The target is ribosomal RNA small subunit methyltransferase E from Pseudomonadota, an enzyme that methylates RNA of the small ribosomal subunit. The structures and binding outcomes here are all computed; none has been measured.

Target sequence: MNNKHDPQETPDQCGTGPDHCGTGKVRLFVEAGLGEGLGVVPNRDQIHYLLNVMRLSDGDHVRLFNGRDGEWLGRLDEVKKRSCLIALEKKTREQDVLPDIWLLFAPVKRARLDFMVQKAVEMGAGRLLPVNTARTNVARIKQDRLRANAVEAAEQCGLLSVPEVEEPQSLGALLNDWSADMGGRRIIFCDEAAPKASTLEQLQNLVGAGASAGPLAILIGPEGGFSPAEREQLLNRDDTHAISLGPRIMRADTAAVAALAAIQLVLGDWRD

The binder is an 80-residue miniprotein.

Starting binder sequence: MSKKREITVNLPGGQTYILTFDDDGVMTFTPDEDSLTPEEKKQIRSKFLEIVEELREEAEKNGNDDLNNKQFVFRFKPLS

The predicted pose of the binder on its target:
């Protein structure tokens, strides 16, 4: 059996049903404009993905989205060895917006960093900001890799936009300019040094009776936590609130998912 | 600022179209889509794909891979 035709070696991005991958289950983010009657020629990496990885052919369908024009069903046309065109047939979903919840995170090692970005996108983070802290152990991150990972996650989990992934910056620089740059966005950070408390009550107390939570940022520290100086800087801010995430120590990637889930449940779009 | 390029397309039926496109990959046609048969539309799509591949190959000869990282879009309908 030829490996490039072995479905067991292809990523399971088409789901588990009896349907062929070419029935419109493959979703692809493009920067190009989308509209009725348009044809889209994908970039080289996307052509390889569609033809060689997903093994699509003439007449197969994909869905395209670009963060502004909704989701469009397109049919592969003019398929050749290394080229194809996607002829748009109809809009399948109207454009929506990402939740106004940002994830600020201390970078972790490569595989766990990839997981953290992927899961943050799945959990509805609208923007991802890598933040270098005193105890961050990662010397270098590749911005383009993180952005590509966010694109892939958005394609897989059904988003109509890709969250922005910012260039890394220090925590100090970020906090110094926060009020000027972020328009009243509140920071929620996970504080392992605080006495144990109910996560639910802590989050409910942020809103108060009948009040909106407003725009949020979730800050996840590195392995080893924040330094005492950093923790004091955070606790002294009027726009910053500590939470605890249960009685057990979590690694940073787990903590990111758990914090996003708790915030979506109590303050975000899981309430509906 | 976008730079426009023009390419003349000859269809088998003898019709000639001028395709204009800019460095952002947007291509427009002079004829109204409603005047084209499905076969003519297919021929235009095929020609557009050839043009995109020619542009990518020319850029690669000059050491420029930027066009490999872009999508290209064509449209039949006028922008009116």

The site poses a mixed chemical problem. Target residues L38, V40, V41 and L85 offer greasy surface, while D77, E78, K80, R82 and R44 bring charges of both signs close by. The target also exposes backbone groups, along the strand at G39 and V41 and in the loop at E31 and A32, which need hydrogen-bonding partners. In the starting model, the binder answers with its first helix (around positions 42 to 57), a short second helix near 68, a loop at 69 to 71, and a strand from 72 to 75 that pairs with the target's strand. For each step, try to guess the outcome before reading the answer.

## Step 1

How does the variant with L to Q at position 49, R to V at position 56, K to H at position 70 and Q to F at position 71 compare with the parent sequence in its affinity for the target?

Prediction: it falls far short, and the parent sequence stays as it was. In the parent, L49 packs against the target's V41, E78, S83 and C84, R56 hydrogen-bonds to the backbone of P42, and Q71 bonds to Q46 and to the backbone of E31 and A32. K70 makes only slight contact. The variant yields no trustworthy placement on the target, so there are no new contacts to read. A likely factor is that F71 cannot replace the amide's hydrogen bonds, but four replacements came together and none can be singled out.

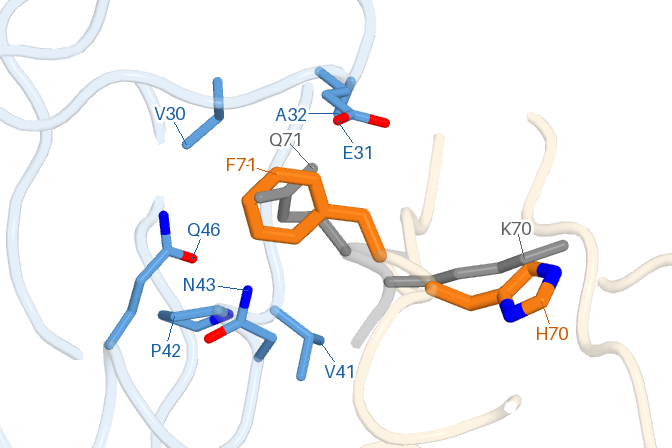
Close-up of Q to F at position 71 and K to H at position 70, old side chains gray and new ones orange, with target residues V30, E31, A32, V41, P42, N43 and Q46 in blue. Only one of the repeated predictions is pictured each time, with dashes for its possible hydrogen bonds; a bond that most other predictions lack is treated as absent in the text.

## Step 2

What do R to K at position 45, K to R at position 70 and Q to N at position 71 do to how well the binder recognises the target?

Prediction: recognition improves, and all three replacements are carried forward. R45 pairs with the target's D77 but sits near the like-charged R75 of the target. K45 keeps the D77 salt bridge, adds packing on E78 and L85, and no longer shows that clash of charge. N71 keeps the bonds to Q46 and to the backbone of E31 and A32, and gains one to the backbone of V41. R70 touches the target as lightly as K70 did. The gain probably reflects the better-satisfied polar groups, though the shares of 45 and 71 are not separable.

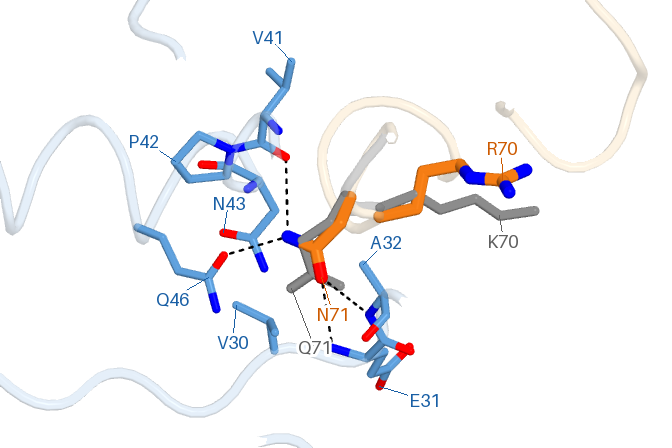
Close-up of Q to N at position 71 and K to R at position 70, with target residues V30, E31, A32, V41, P42, N43 and Q46.

## Step 3

Which direction does binding move with T to I at position 20, F to S at position 48, E to D at position 50 and V to I at position 52?

Prediction: upward, and the four replacements join the parent sequence. On the first helix, F48 gives up its packing on the target's V41 and L85, and S48 touches nothing. In exchange, D50 forms a salt bridge with K80, I52 packs on V41 where V52 only grazed it, and the unchanged S46 now hydrogen-bonds to K80. I20 lies away from the target. The new polar and charged contacts with K80 plausibly outweigh the lost aromatic ring, but the four changes are not tested apart.

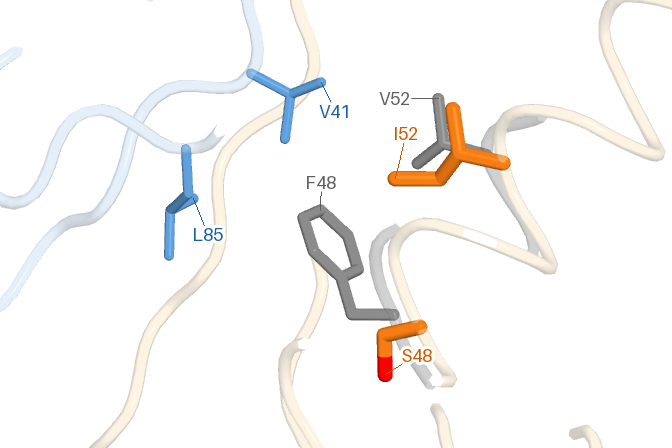
Close-up of F to S at position 48 and V to I at position 52, with target residues V41 and L85.

## Step 4

Characterise the effect on binding of L to F at position 49, F to L at position 74, R to K at position 75 and F to L at position 76.

Prediction: strongly unfavourable; the parent sequence stands. Yet F49 touches more of the target than L49 did, adding K80, S83 and L85. L74 keeps its backbone pairing with G39 but loses packing on V41, K75 still packs on L38, and L76 gains contacts with G37, L38, G39 and A87. Elsewhere, K42 loses its salt bridge with E78 and S46 its backbone bond to K80. The bulkier ring at 49 may disturb these neighbours, but the contact list alone does not explain so large a drop.

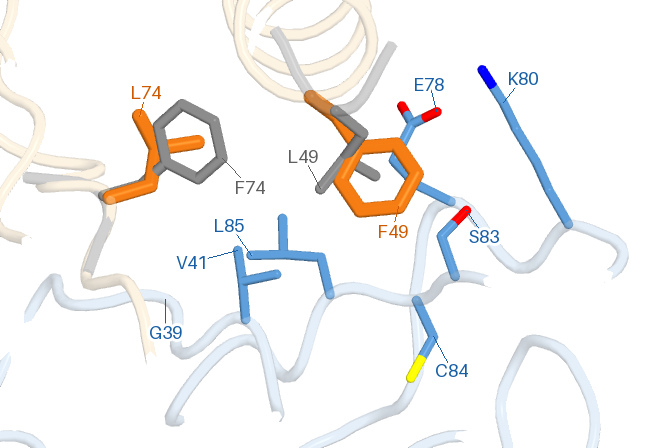
Close-up of L to F at position 49 and F to L at position 74, with target residues G39, V41, E78, K80, S83, C84 and L85.

## Step 5

How does the variant with K to D at position 42, N to W at position 71 and F to L at position 72 compare with the parent sequence in its affinity for the target?

Prediction: it is far weaker, so nothing is carried forward. K42 forms a salt bridge with the target's E78; D42 puts a second negative charge beside it. W71 packs widely, on V30, E31, P42, N43 and Q46, but keeps only the hydrogen bond to Q46 and loses those to the loop backbone. L72 retains the contacts of F72 with V41. Charge repulsion at 42 and unmet polar groups near 71 are both plausible causes, and the step cannot divide the blame.

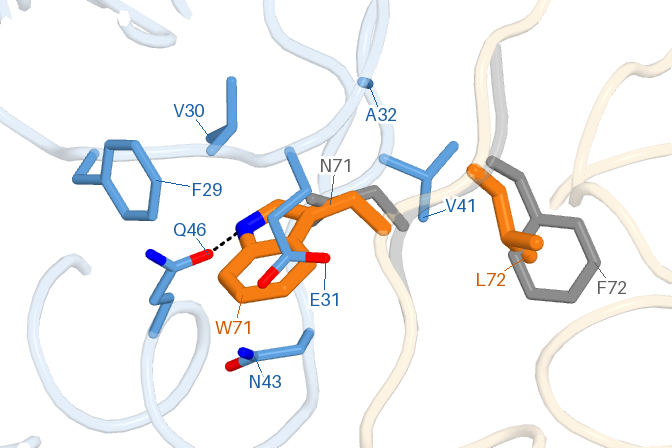
Close-up of N to W at position 71 and F to L at position 72, with target residues F29, V30, E31, A32, V41, N43 and Q46.

## Step 6

How do I to V at position 52, N to W at position 68, N to M at position 71 and V to H at position 73 affect how well the binder recognises the target?

Prediction: recognition suffers badly, and the parent sequence is kept. N68, in the second helix, pairs with R44 of the target through both backbone and side chain; W68 makes no steady contact. M71 likewise loses every contact N71 had. V52 only grazes V41, and H73 holds on to A32 but not L38. The simplest inference is that nonpolar side chains at 68 and 71 cannot supply the lost side-chain hydrogen bonds, although all four positions lose something.

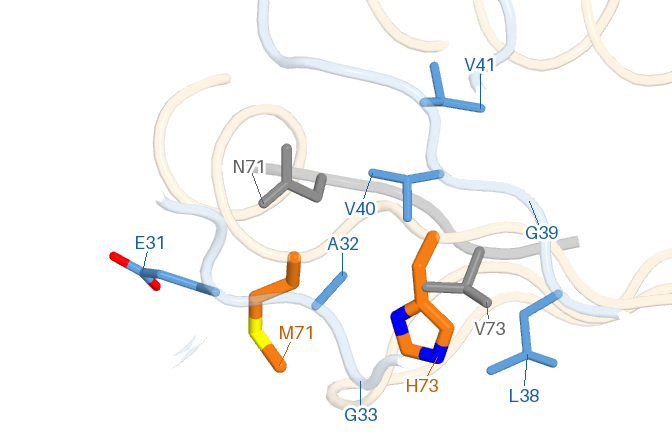
Close-up of N to M at position 71 and V to H at position 73, with target residues E31, A32, G33, L38, G39, V40 and V41.

## Step 7

Which direction does binding move with E to D at position 53, N to K at position 69 and V to I at position 73?

Prediction: nowhere clear; it stays about flat, and the parent sequence is retained. E53 bridges two target arginines, R44 and R82, while the shorter D53 reaches only R44. On the strand, I73 keeps V73's packing on A32 and L38 and adds G33. K69 brushes N43 much as N69 did. A gain at 73 may offset a loss at 53, but that is only one reading.

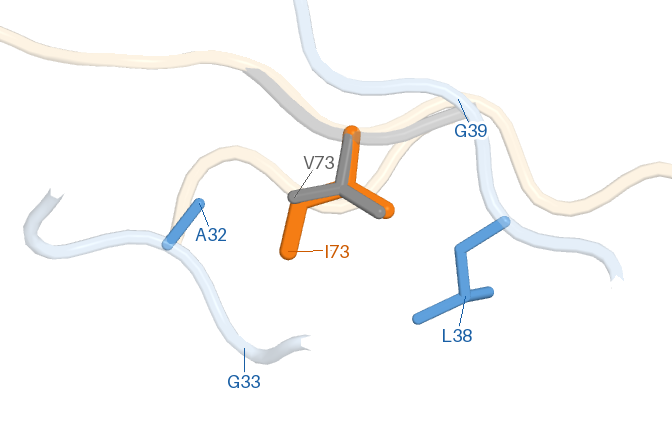
Close-up of V to I at position 73, with target residues A32, G33, L38 and G39.

## Step 8

Characterise the effect on binding of L to P at position 49, E to Y at position 57 and F to V at position 72.

Prediction: very unfavourable, with the parent sequence unchanged. L49 packs on the target's V41, E78 and C84, F72 pairs with and packs on V41, and E57 lies lightly against R44 and R82. With the replacements, the complex has no reliable modelled arrangement. Proline is a poor fit inside a helix, so P49 may distort the first helix, but the other two changes could also contribute.

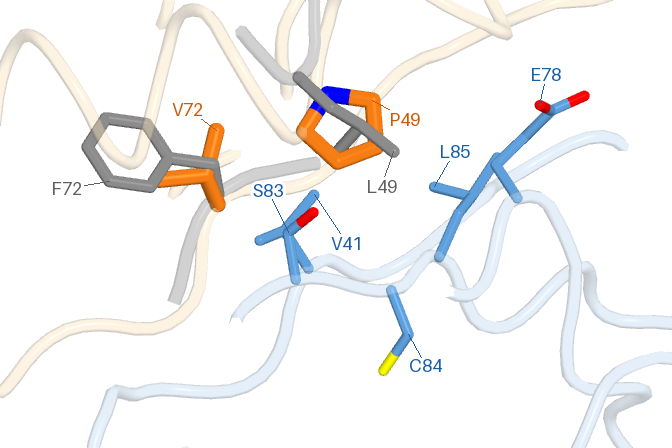
Close-up of L to P at position 49 and F to V at position 72, with target residues V41, E78, S83, C84 and L85.

## Step 9

How does the variant with D to Y at position 50, R to D at position 56 and N to I at position 71 compare with the parent sequence in its affinity for the target?

Prediction: it does far worse, and the parent sequence remains. D50 pairs with the target's K80, R56 bonds to the backbone of P42 and packs on R44, and N71 holds Q46 and the backbone of E31, A32 and V41. No dependable pose emerges for the variant. Y50 has no negative charge for K80 and I71 no hydrogen-bonding group, so lost polar partners are a reasonable suspicion, shared among three positions.

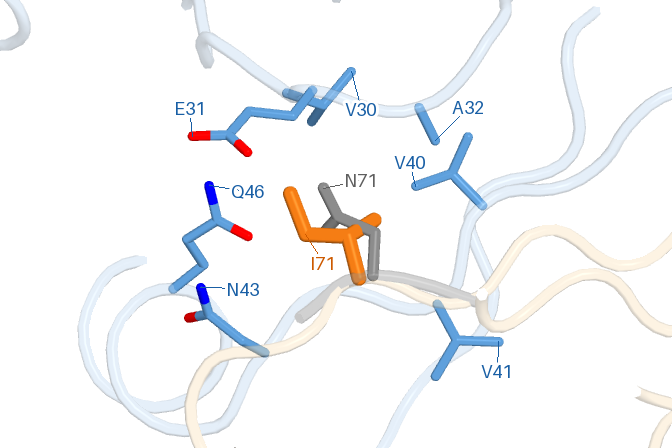
Close-up of N to I at position 71, with target residues V30, E31, A32, V40, V41, N43 and Q46.

## Step 10

What happens to recognition of the target with S to K at position 46, N to Y at position 68 and R to M at position 70?

Prediction: it drops steeply, and the parent sequence carries on. S46 hydrogen-bonds to the target's K80; K46 loses that and packs on E78 instead. Y68 keeps the backbone pairing with R44 and finds a bond to D45, but loses the side-chain bond to R44. M70 still makes only slight contact. Placing K46 near K80 probably costs through like charge, and K42 also loses its salt bridge with E78.

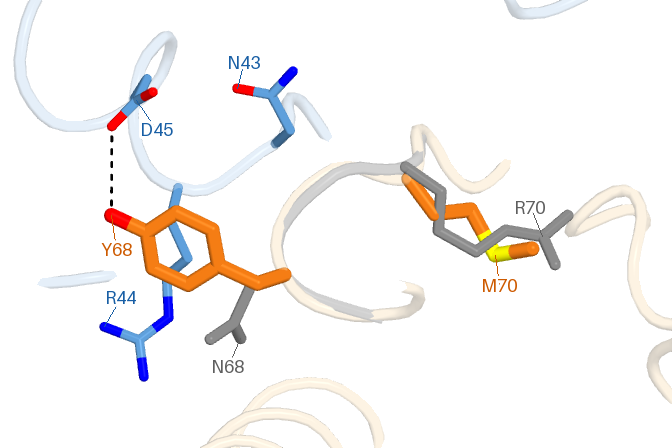
Close-up of N to Y at position 68 and R to M at position 70, with target residues N43, R44 and D45.

## Step 11

Which direction does binding move with I to E at position 52, N to D at position 69 and R to N at position 70?

Prediction: sharply downward; the parent sequence is not replaced. I52 packs on V41 of the target, while N69 and R70 make only light contact. The variant's placement is too uncertain to interpret. A charged E52 suits greasy V41 poorly, which may be the main cost, though the replacements are not separated.

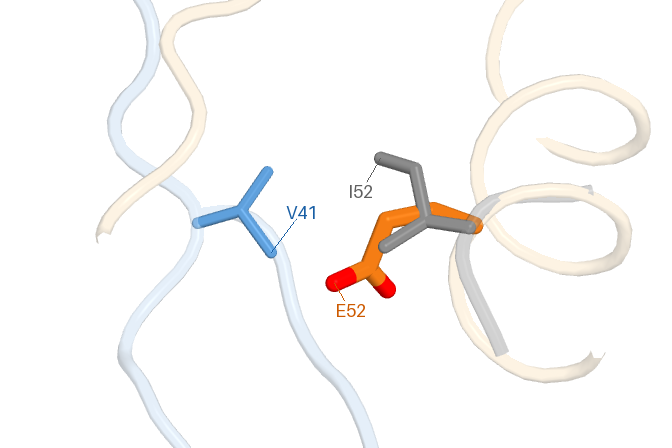
Close-up of I to E at position 52, with target residue V41.

## Step 12

Characterise the effect on binding of R to I at position 56, E to P at position 57 and R to M at position 75.

Prediction: highly unfavourable, and the parent sequence holds. I56 loses R56's bond to the backbone of P42 and only skims R44. P57 touches nothing steadily, whereas E57 lay near R44 and R82. M75 packs on L38 just as R75 did. E53 also loses its salt bridge with R44. Proline within the first helix may disrupt it, but the loss of R56's polar contact is an equally open explanation.

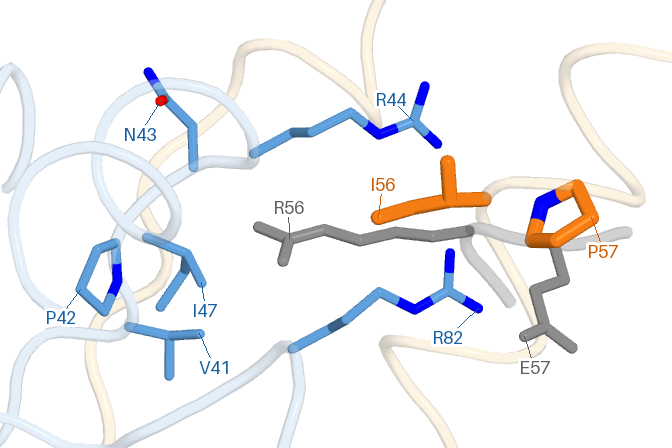
Close-up of R to I at position 56 and E to P at position 57, with target residues V41, P42, N43, R44, I47 and R82.

## Step 13

How does the variant with N to K at position 69, F to Y at position 76 and S to Q at position 80 compare with the parent sequence in its affinity for the target?

Prediction: it matches closely, so the parent sequence is left alone. F76 only grazes G37, G39 and L85 of the target, while Y76 forms a backbone pairing with G37 and packs on G37 and L38. K69 still only brushes N43, and Q80, like S80, reaches nothing. The extra contacts at 76 bring no visible benefit, and the model does not show why.

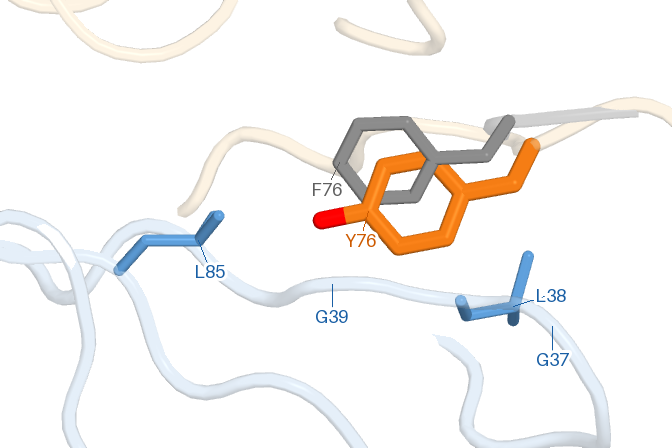
Close-up of F to Y at position 76, with target residues G37, L38, G39 and L85.

## Step 14

What do R to Y at position 56, V to A at position 73 and F to I at position 76 do to recognition of the target?

Prediction: they weaken it greatly, and the parent sequence persists. Y56 packs on N43 but loses R56's bond to the backbone of P42. A73 swaps packing on A32 and L38 for V40. I76 gains contacts with G37, L38, G39 and A87, and the binder's D24 newly reaches G33 and R68. Against that, K42 loses E78 and S46 loses K80. The small A73 probably fills the greasy patch less well, though it is only one of several losses.

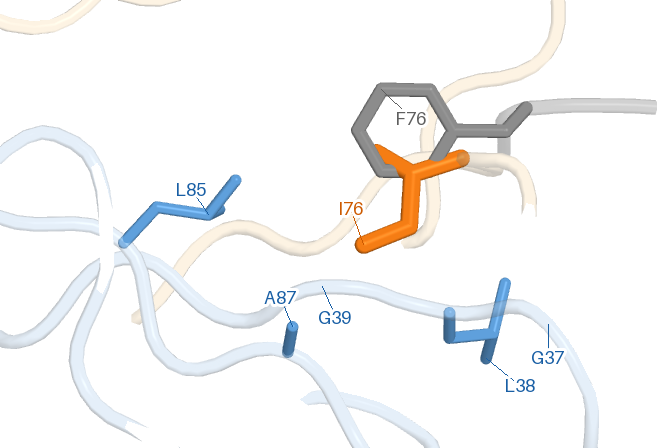
Close-up of F to I at position 76, with target residues G37, L38, G39, L85 and A87.

## Step 15

Which direction does binding move with S to Q at position 46, N to T at position 68 and R to V at position 70?

Prediction: downward, plainly but less steeply than in the worst cases, and the parent sequence stays. Q46 trades both bonds to the target's K80 for one to E78. T68 keeps the backbone pairing and packing with R44 but loses the side-chain bond. V70 contacts the target as faintly as R70. Fewer hydrogen bonds at 46 and 68 fit the result, without showing which matters more.

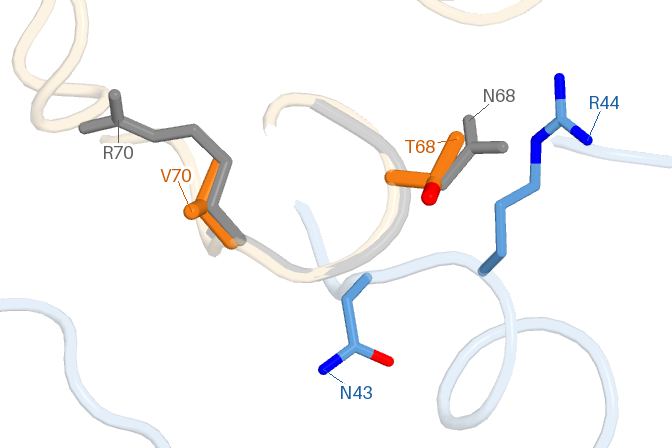
Close-up of N to T at position 68 and R to V at position 70, with target residues N43 and R44.

## Step 16

Characterise the effect on binding of K to Q at position 45, L to Y at position 49, E to N at position 57 and F to W at position 74.

Prediction: severely unfavourable; the parent sequence remains in place. K45 bridges to the target's D77, L49 packs on V41, E78 and C84, E57 lies near R44 and R82, and F74 pairs with G39 while packing on V41 and L85. The variant has no pose firm enough to show what replaces these. Q45 lacks the positive charge that D77 attracts, one likely loss among four changes.

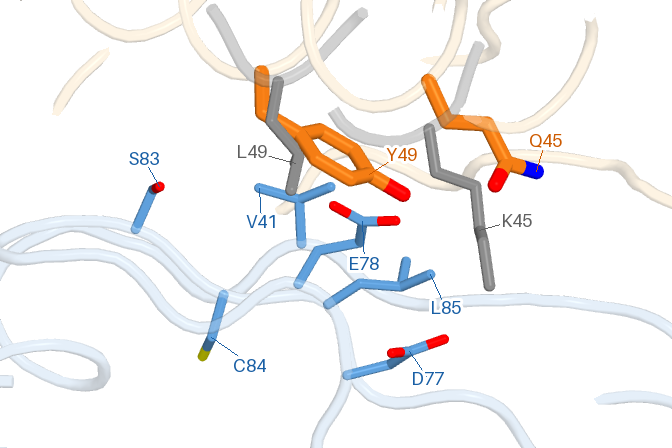
Close-up of L to Y at position 49 and K to Q at position 45, with target residues V41, D77, E78, S83, C84 and L85.

## Step 17

How does the variant with T to L at position 30, N to K at position 69 and V to I at position 73 compare with the parent sequence in its affinity for the target?

Prediction: it outperforms the parent, and all three replacements are adopted. I73 packs on the target's G33 as well as A32 and L38, a modest extension of greasy contact. K69 still only brushes N43, and L30 touches nothing on the target. The larger side chain at 73 may help, but the same changes at 69 and 73 gave no clear gain in step 7, alongside D53. The contacts do not show what L30 contributes.

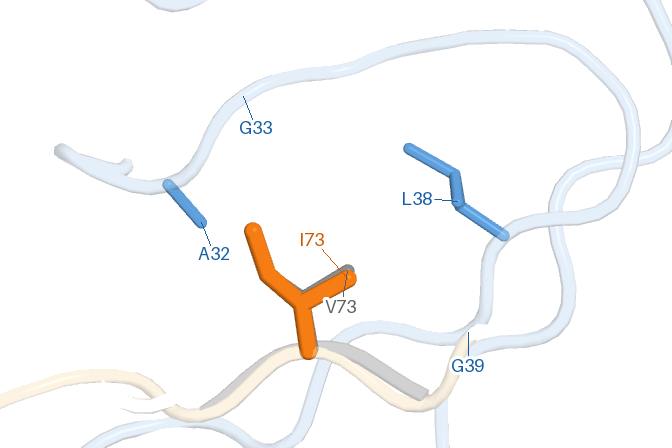
Close-up of V to I at position 73, with target residues A32, G33, L38 and G39.

## The best design

The sequence from step 17 is the overall best, and its predicted binding is far better than the starting design's.

Final binder sequence: MSKKREITVNLPGGQTYILIFDDDGVMTFLPDEDSLTPEEKKQIKSKSLDIIEELREEAEKNGNDDLNKRNFIFRFKPLS

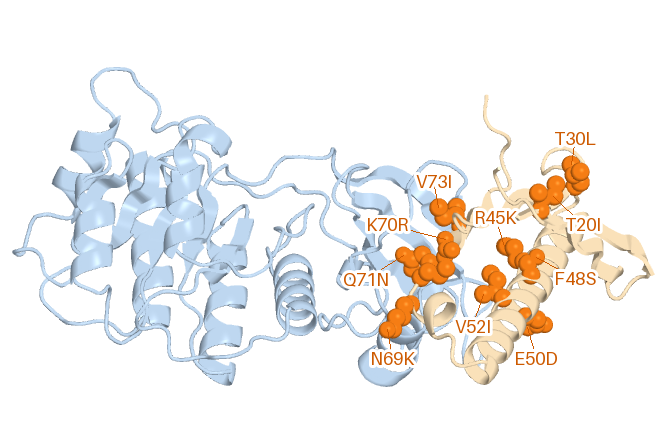
The whole final complex, target pale blue and binder pale orange, with the side chains that differ from the start as orange spheres.

## What this target wants from a binder

The predictions favor a first helix that matches charge with charge. K42 and K45 answer the target's E78 and D77, D50 answers K80, and E53 and E57 answer R44 and R82. D in place of K42, or Q in place of K45, appears only in variants that fare far worse. E53 tolerates D within a neutral step. Position 46 favors small, polar S, which bonds to K80; both K and Q accompany losses.

Between these charges, the helix needs compact greasy side chains. L49 is the safest choice: Q, F, P and Y all occur in much weaker variants. I52 suits V41, while V and E there accompany large losses. R56 looks valuable for its bond to the backbone of P42, since V, D, I and Y all coincide with steep drops.

At the loop, position 71 gives the most consistent lesson. It favors a side-chain amide, N over Q as far as a grouped step can show, and F, W, M and I all appear in far weaker variants. N68 is similarly favored for its bonds to R44. Position 69 accepts K, and 70 carries R with little contact.

On the strand, F72 and F74 are best kept, and 73 favors a branched greasy residue, V or I, over H or A. More contact is not by itself a better design: F49 and W71 both touch plenty of the target in variants that fail badly. Since every step combined several replacements, these are leanings to test one position at a time, not settled rules.